# Mutating a minibinder against dynein light chain

Dynein light chain from Macrostomum lignano presents a mixed chemical problem. Its site combines β-strand backbone that can accept hydrogen-bonding partners, nonpolar side chains that can be buried, and charged residues on a neighbouring helix. The starting design, a 75-residue minibinder, meets this surface with strands and helices of its own. All structures and binding effects described here are computed, not measured.

Target sequence: MSLYSSNSVLAGQHSAAGSMDEEVKRNVLEVIQLACDTHGNSREAVARSIKQQLDRQLAPNWQVIVGKTFVCNVSYEKSTLGYFEVGPHKVVVFKAACF

Starting binder: MEKEYVKANIEFLKELKKFKDLYRLIIEFKDKNGKEPTNQIISDKEFVEELKKLFKEDLKNAYIHIEPFKLKEEQ

Modelled complex:
């Protein structure tokens, strides 16, 4: 039986039950840092770069949000949600629950 | 073999108050097994329009739209 659970992650905090494994988180952070180093201030280009690399390295269907000021409410495959702050960018990554 | 799905809400409410006008980007899937909006992002107009373009390129099976959003004041 599939289980759905709901968790809330408060702004400026990095806690959510069933979030990303530490090894995966480290790999994702490296991808994000490279994208930011390569594309600088273009949040669109950074987001595209991150998605391309995550889909290639960690299997498809990653969604990436790169911004400064936003709220998101997302449904994600268990253990795939990550939140990162790199330079001026706030980055949310997850595998979408889309079919 | 069923996938487990979790919902999360990631908020930067203090920063949102800086915007006079807010908008909600809504991503809904065409296969309607329920009434759940799957993903929502709230921000200023420029950002949600940017995200709409990006998600539209990638999520061909989703209905994606933007609506105005107002923060509720709680006393």

Each variant is built on and compared with the baseline, the best design up to that point. Mutations always refer to the binder.

## L13N and E57I

Carrying L13N and E57I, the binder is probably far weaker than the baseline. In the starting design, L13 in helix 1 only grazes target V71, while E57 in helix 2 forms a salt bridge with target R48, which isoleucine cannot make. The variant has no reliable pose, so neither its contacts nor the responsible mutation can be established.

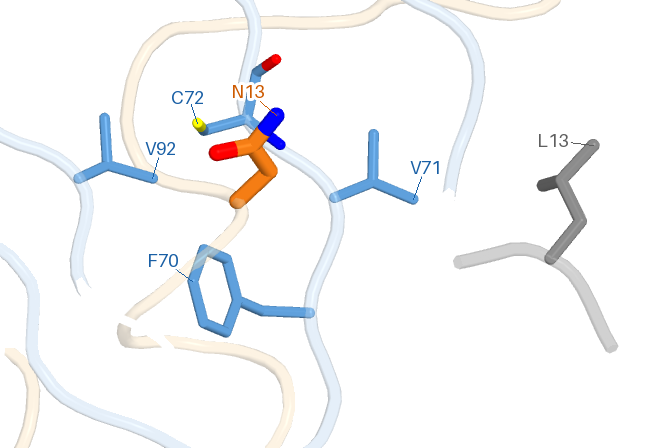
L13N, overlaid on the earlier pose near target F70, V71, C72 and V92, with the old side chain gray, the new one orange and target residues blue. The close-ups each come from a single predicted structure, whose polar contacts are dashed; the description keeps to bonds found in a majority of the models.

## Q40T and F47H

Scoring Q40T and F47H suggests essentially unchanged binding. T40 in strand 3 keeps the backbone hydrogen bond to target N73. In helix 2, F47 lies against target R43, I65, V66, G67 and F70; histidine retains R43 and F70 and hydrogen-bonds to the V66 backbone. That bond may offset the lost packing. Neither mutation is retained.

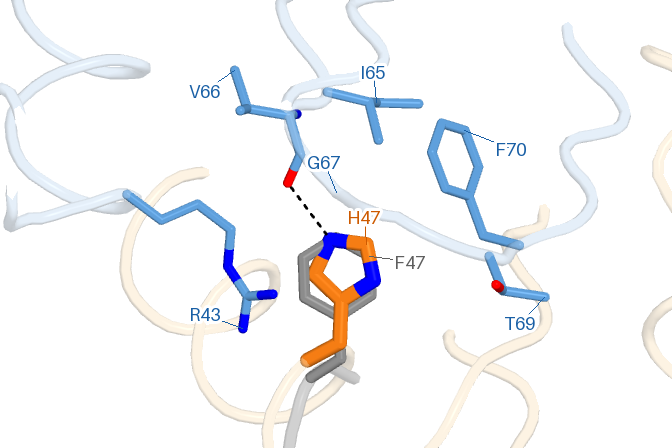
F47H beside target R43, I65, V66, G67 and F70.

## K7R

On this prediction, K7R would make binding no different. K7 in strand 1 rests on target S75, whereas arginine hydrogen-bonds to the side chain and backbone of target N73 and touches V74. The contacts do not explain why nothing is gained, and the baseline stands.

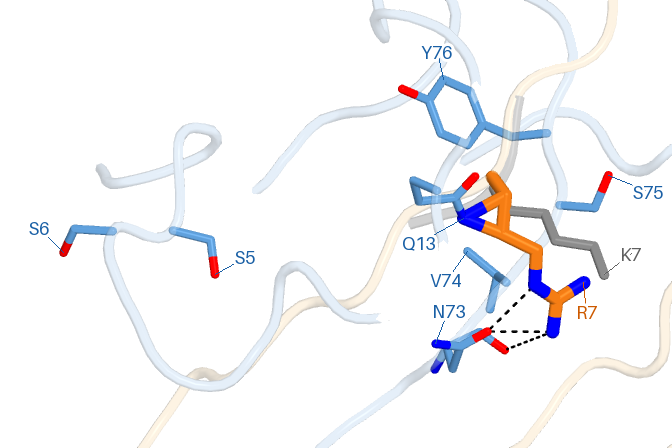
K7R near target N73, V74 and S75.

## K7R and N9K

With K7R and N9K, the binder probably matches the baseline. R7 again engages target N73 and now also hydrogen-bonds to S75. Further along strand 1, the marginal contacts of N9 give way to lysine packing on target Y4, V71 and N73. These additions bring no evident advantage and are not kept.

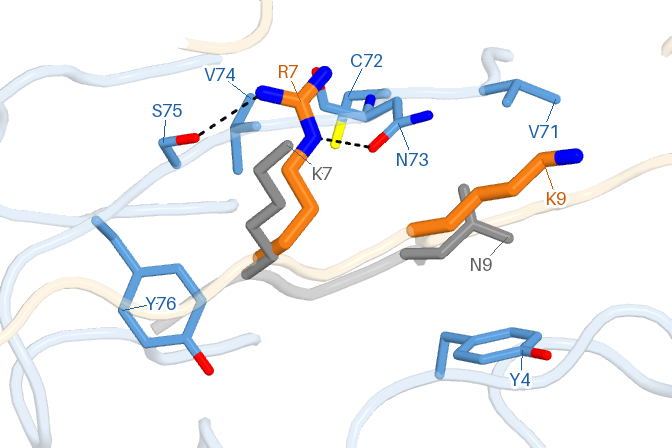
K7R and N9K near target Y4, V71, N73 and S75.

## K3R, E4A, E11V and E50K

Scoring K3R, E4A, E11V and E50K suggests much poorer binding. Among the loop residues, A4 loses the salt bridge and backbone hydrogen bond to target K78, V11 leaves target V71, and R3 finds no stable partner. In helix 2, K50 gives up the salt bridge with target R43 and touches E44 instead. Removing acids that face basic target residues is a plausible cause, though no mutation is isolated.

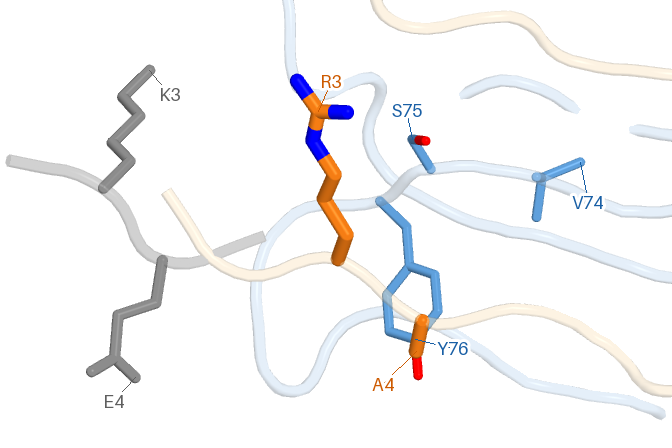
E4A and K3R near target V74, S75 and Y76, with the old binder overlaid on the new pose.

## N9Y and E50R

On this prediction, N9Y and E50R would make binding far weaker. Y9 only brushes target Y4, and R50 has no persistent contact where glutamate paired with target R43. As with E50K, binder F47 also loses R43. The repetition suggests that a positive charge suits position 50 poorly, although the tyrosine may contribute.

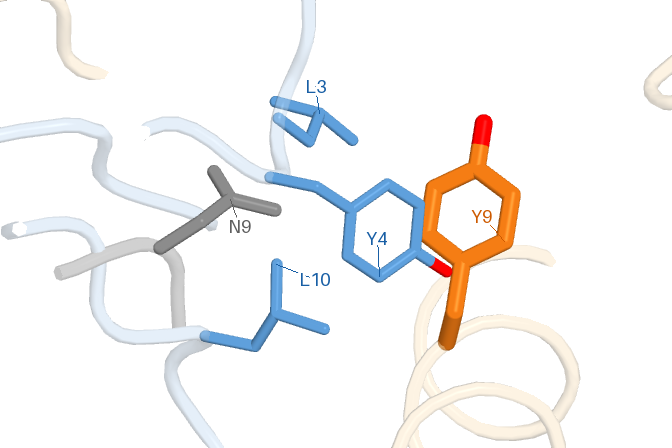
N9Y near target L3, Y4 and L10, with the old binder overlaid on the new pose.

## V6Q, I42Y, F47L and E57S

Carrying V6Q, I42Y, F47L and E57S, the binder is probably much weaker than the baseline. The mutations affect strand pairing positions opposite target Y76 and V71, the aromatic ring over target I65 and F70, and the salt bridge to target R48. No dependable pose emerges. Both variants lacking E57 share this result, but each has other changes.

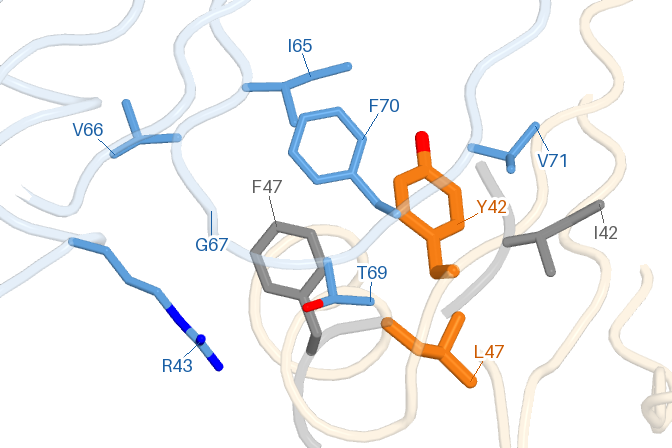
F47L and I42Y, overlaid on the earlier pose near target R43, I65, F70 and V71.

## V6Y, K7R, F12D and Q40T

Scoring V6Y, K7R, F12D and Q40T suggests better binding, and this variant becomes the baseline. Y6 preserves the backbone pairing with target Y76 and presents a larger surface to Y76 and K78. R7 hydrogen-bonds to target N73, T40 keeps its backbone bond there, and D12 gives up the loop's packing on target Y83 and K90. Since K7R and Q40T appeared in neutral variants, Y6 or D12 may matter more, but neither is tested alone.

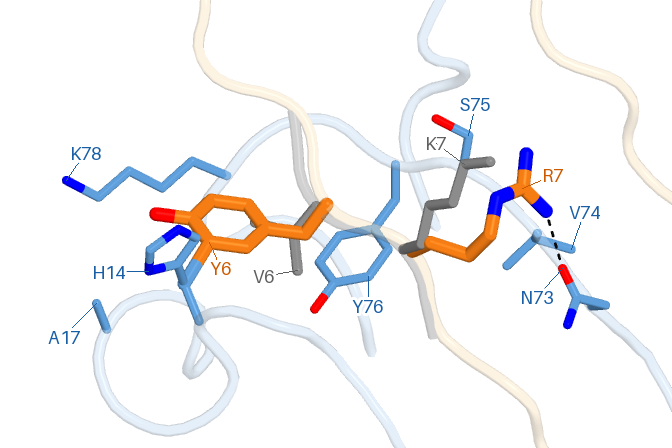
V6Y and K7R near target N73, S75, Y76 and K78.

## K3Y

On this prediction, K3Y would make binding stronger, and it is carried forward. K3 forms a salt bridge with target E77; tyrosine instead packs on Y76, E77 and A97 and hydrogen-bonds to the A97 backbone. The pose shifts, with binder E2 replacing E4 as the partner of target K78. The ring's broader contact plausibly outweighs the lost ion pair, though the rearrangement may also help.

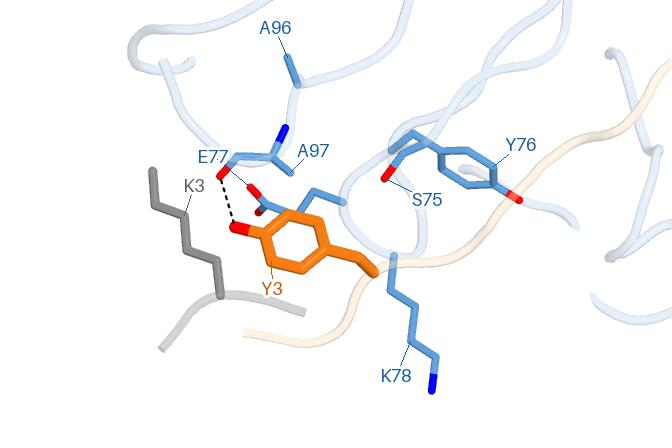
K3Y near target Y76, E77 and A97, with the old binder overlaid on the new pose.

## E2K, Y3K, Y6V and D21E

With E2K, Y3K, Y6V and D21E, the binder is probably weaker than the baseline. K2 loses target K78, and K3 touches only target E77. Y6, which in the shifted pose packs on target L10, C72 and L81, becomes a valine paired with Y76, while binder E4 returns to K78. Position 21 has no lasting contact either way. Loss of the tyrosines or the charge reversal could account for the decline.

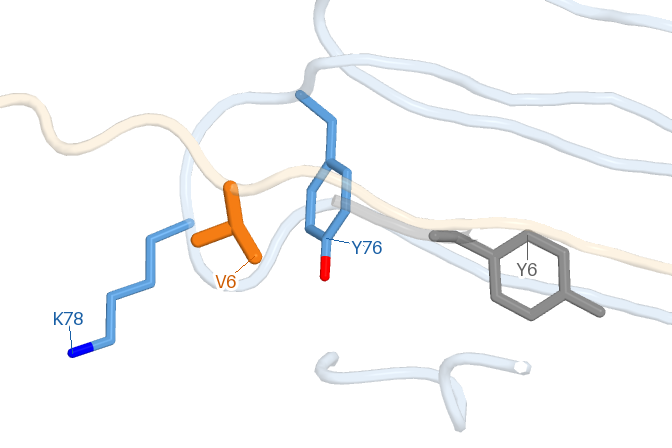
Y6V near target Y76 and K78, with the old binder overlaid on the new pose.

## L54H

Scoring L54H suggests little change in binding. L54 in helix 2 lies against target R48, whereas histidine only skims V64. The leucine contact appears dispensable, but the baseline keeps it.

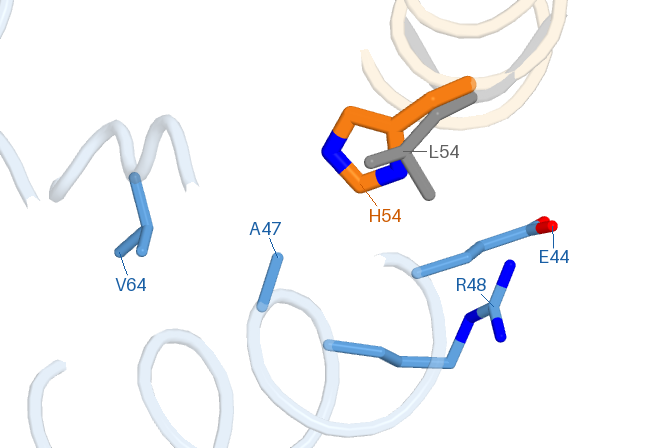
L54H near target E44, A47, R48 and V64.

## L51M

On this prediction, L51M would leave binding about the same. Both side chains pack from helix 2 onto target I65, consistent with either flexible hydrophobic residue serving here. Leucine stays.

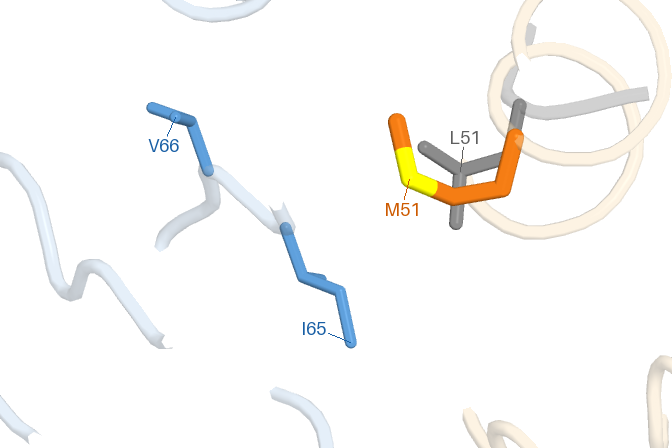
L51M beside target I65 and V66.

## E2Y, Y5F, F19L and N39S

Carrying E2Y, Y5F, F19L and N39S, the binder is probably weaker than the baseline. L19 retains target T69, and S39 retains V74 and the hydrogen bond to the S75 backbone. However, Y2 loses target K78, F5 loosens from target S75, and binder Y3 leaves target Y76 and E77 as the pose shifts. Disruption of the N-terminal segment is the likelier explanation.

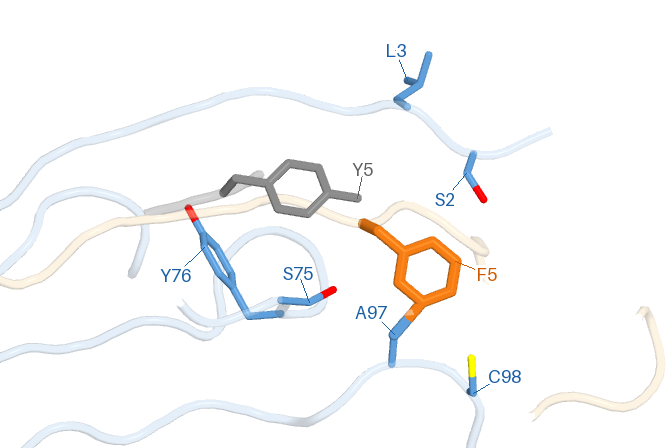
Y5F near target S75, Y76 and A97, with the old binder overlaid on the new pose.

## I42V and F47H

Scoring I42V and F47H suggests poorer binding. V42 in strand 3 keeps both backbone pairing and packing with target V71. H47 again exchanges packing on target I65, V66 and G67 for a hydrogen bond, and binder K18 loses target T69. Because F47H was tolerated earlier, the cost may come from the smaller valine, the combination or the changed baseline.

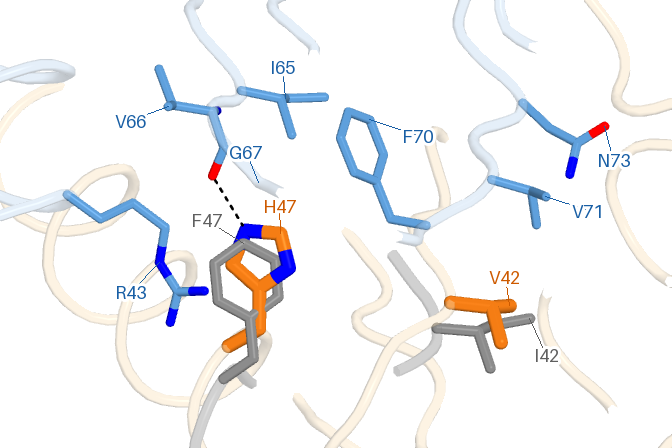
F47H and I42V near target R43, I65, F70 and V71.

## I42T

On this prediction, I42T would make binding weaker. Position 42 loses its backbone hydrogen bond and packing with target V71, and instead bonds to the T69 backbone and touches F70. The pose shifts, and binder E2 releases target K78. A small polar side chain seems less able than isoleucine to hold this strand in place.

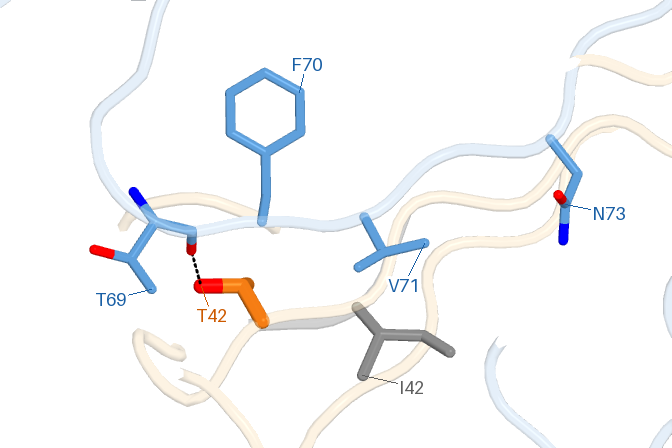
I42T near target T69, F70, V71 and N73.

## P37R and L59M

With P37R and L59M, the binder is probably stronger than the baseline, and both are retained. P37 in strand 3 has no consistent contact, whereas arginine reaches target S75. Loop residue M59 rests on target Q63, as leucine does. The pose shifts, returning binder E4 to target K78 and Y5 to target Y76. Replacing proline may favor regular strand geometry, but the two effects cannot be separated.

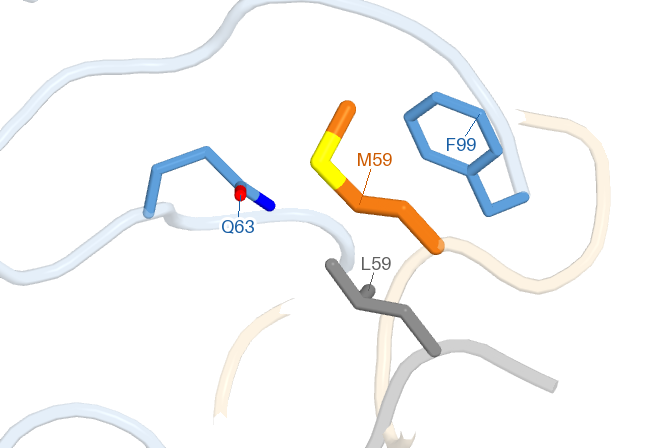
L59M beside target Q63 and F99.

## The resulting design

The P37R and L59M variant is the best overall, with a confidently modelled interface and far better predicted binding than the start. It also carries K3Y, V6Y, K7R, F12D and Q40T. In its pose, D12 forms a salt bridge with target K90, while Y3 no longer shows its earlier contacts.

Final binder: MEYEYYRANIEDLKELKKFKDLYRLIIEFKDKNGKERTNTIISDKEFVEELKKLFKEDMKNAYIHIEPFKLKEEQ

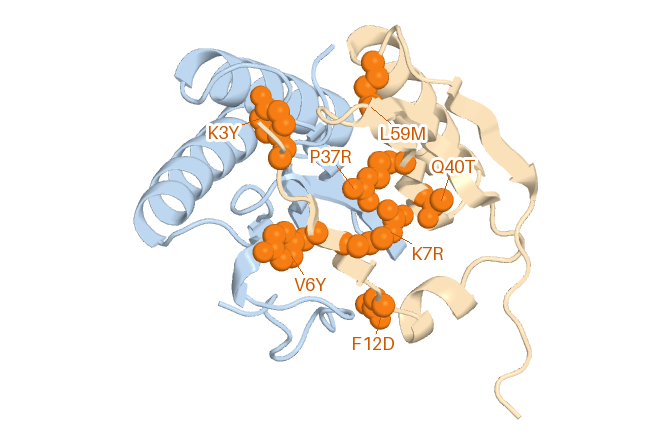
The final complex, with the target pale blue, the binder pale orange and side chains that differ from the start as orange spheres.

## What the target wants from a binder

The predictions favor backbone pairing along the target's V71 to K78 segment, supplied by binder positions 4, 6, 8 and 10 together with 40 and 42. Isoleucine is preferred at 42, where threonine is unfavorable. Tyrosine at 3 has direct support, while Y6, D12, R37 and M59 are supported only in combination.

The favored designs cover target I65 and F70 with nonpolar I41 and F47, and accept leucine or methionine at 51. They also place acids opposite basic target residues: E4 or E2 at K78, E50 at R43, E57 at R48 and D58 at K51. Variants that reverse the charge at 2 or 50, or remove it at 2, 4 or 57, are all predicted to bind more weakly, so such changes are best avoided, although none is tested alone. Extra side-chain contacts at 7 and 9 do not by themselves improve predicted binding.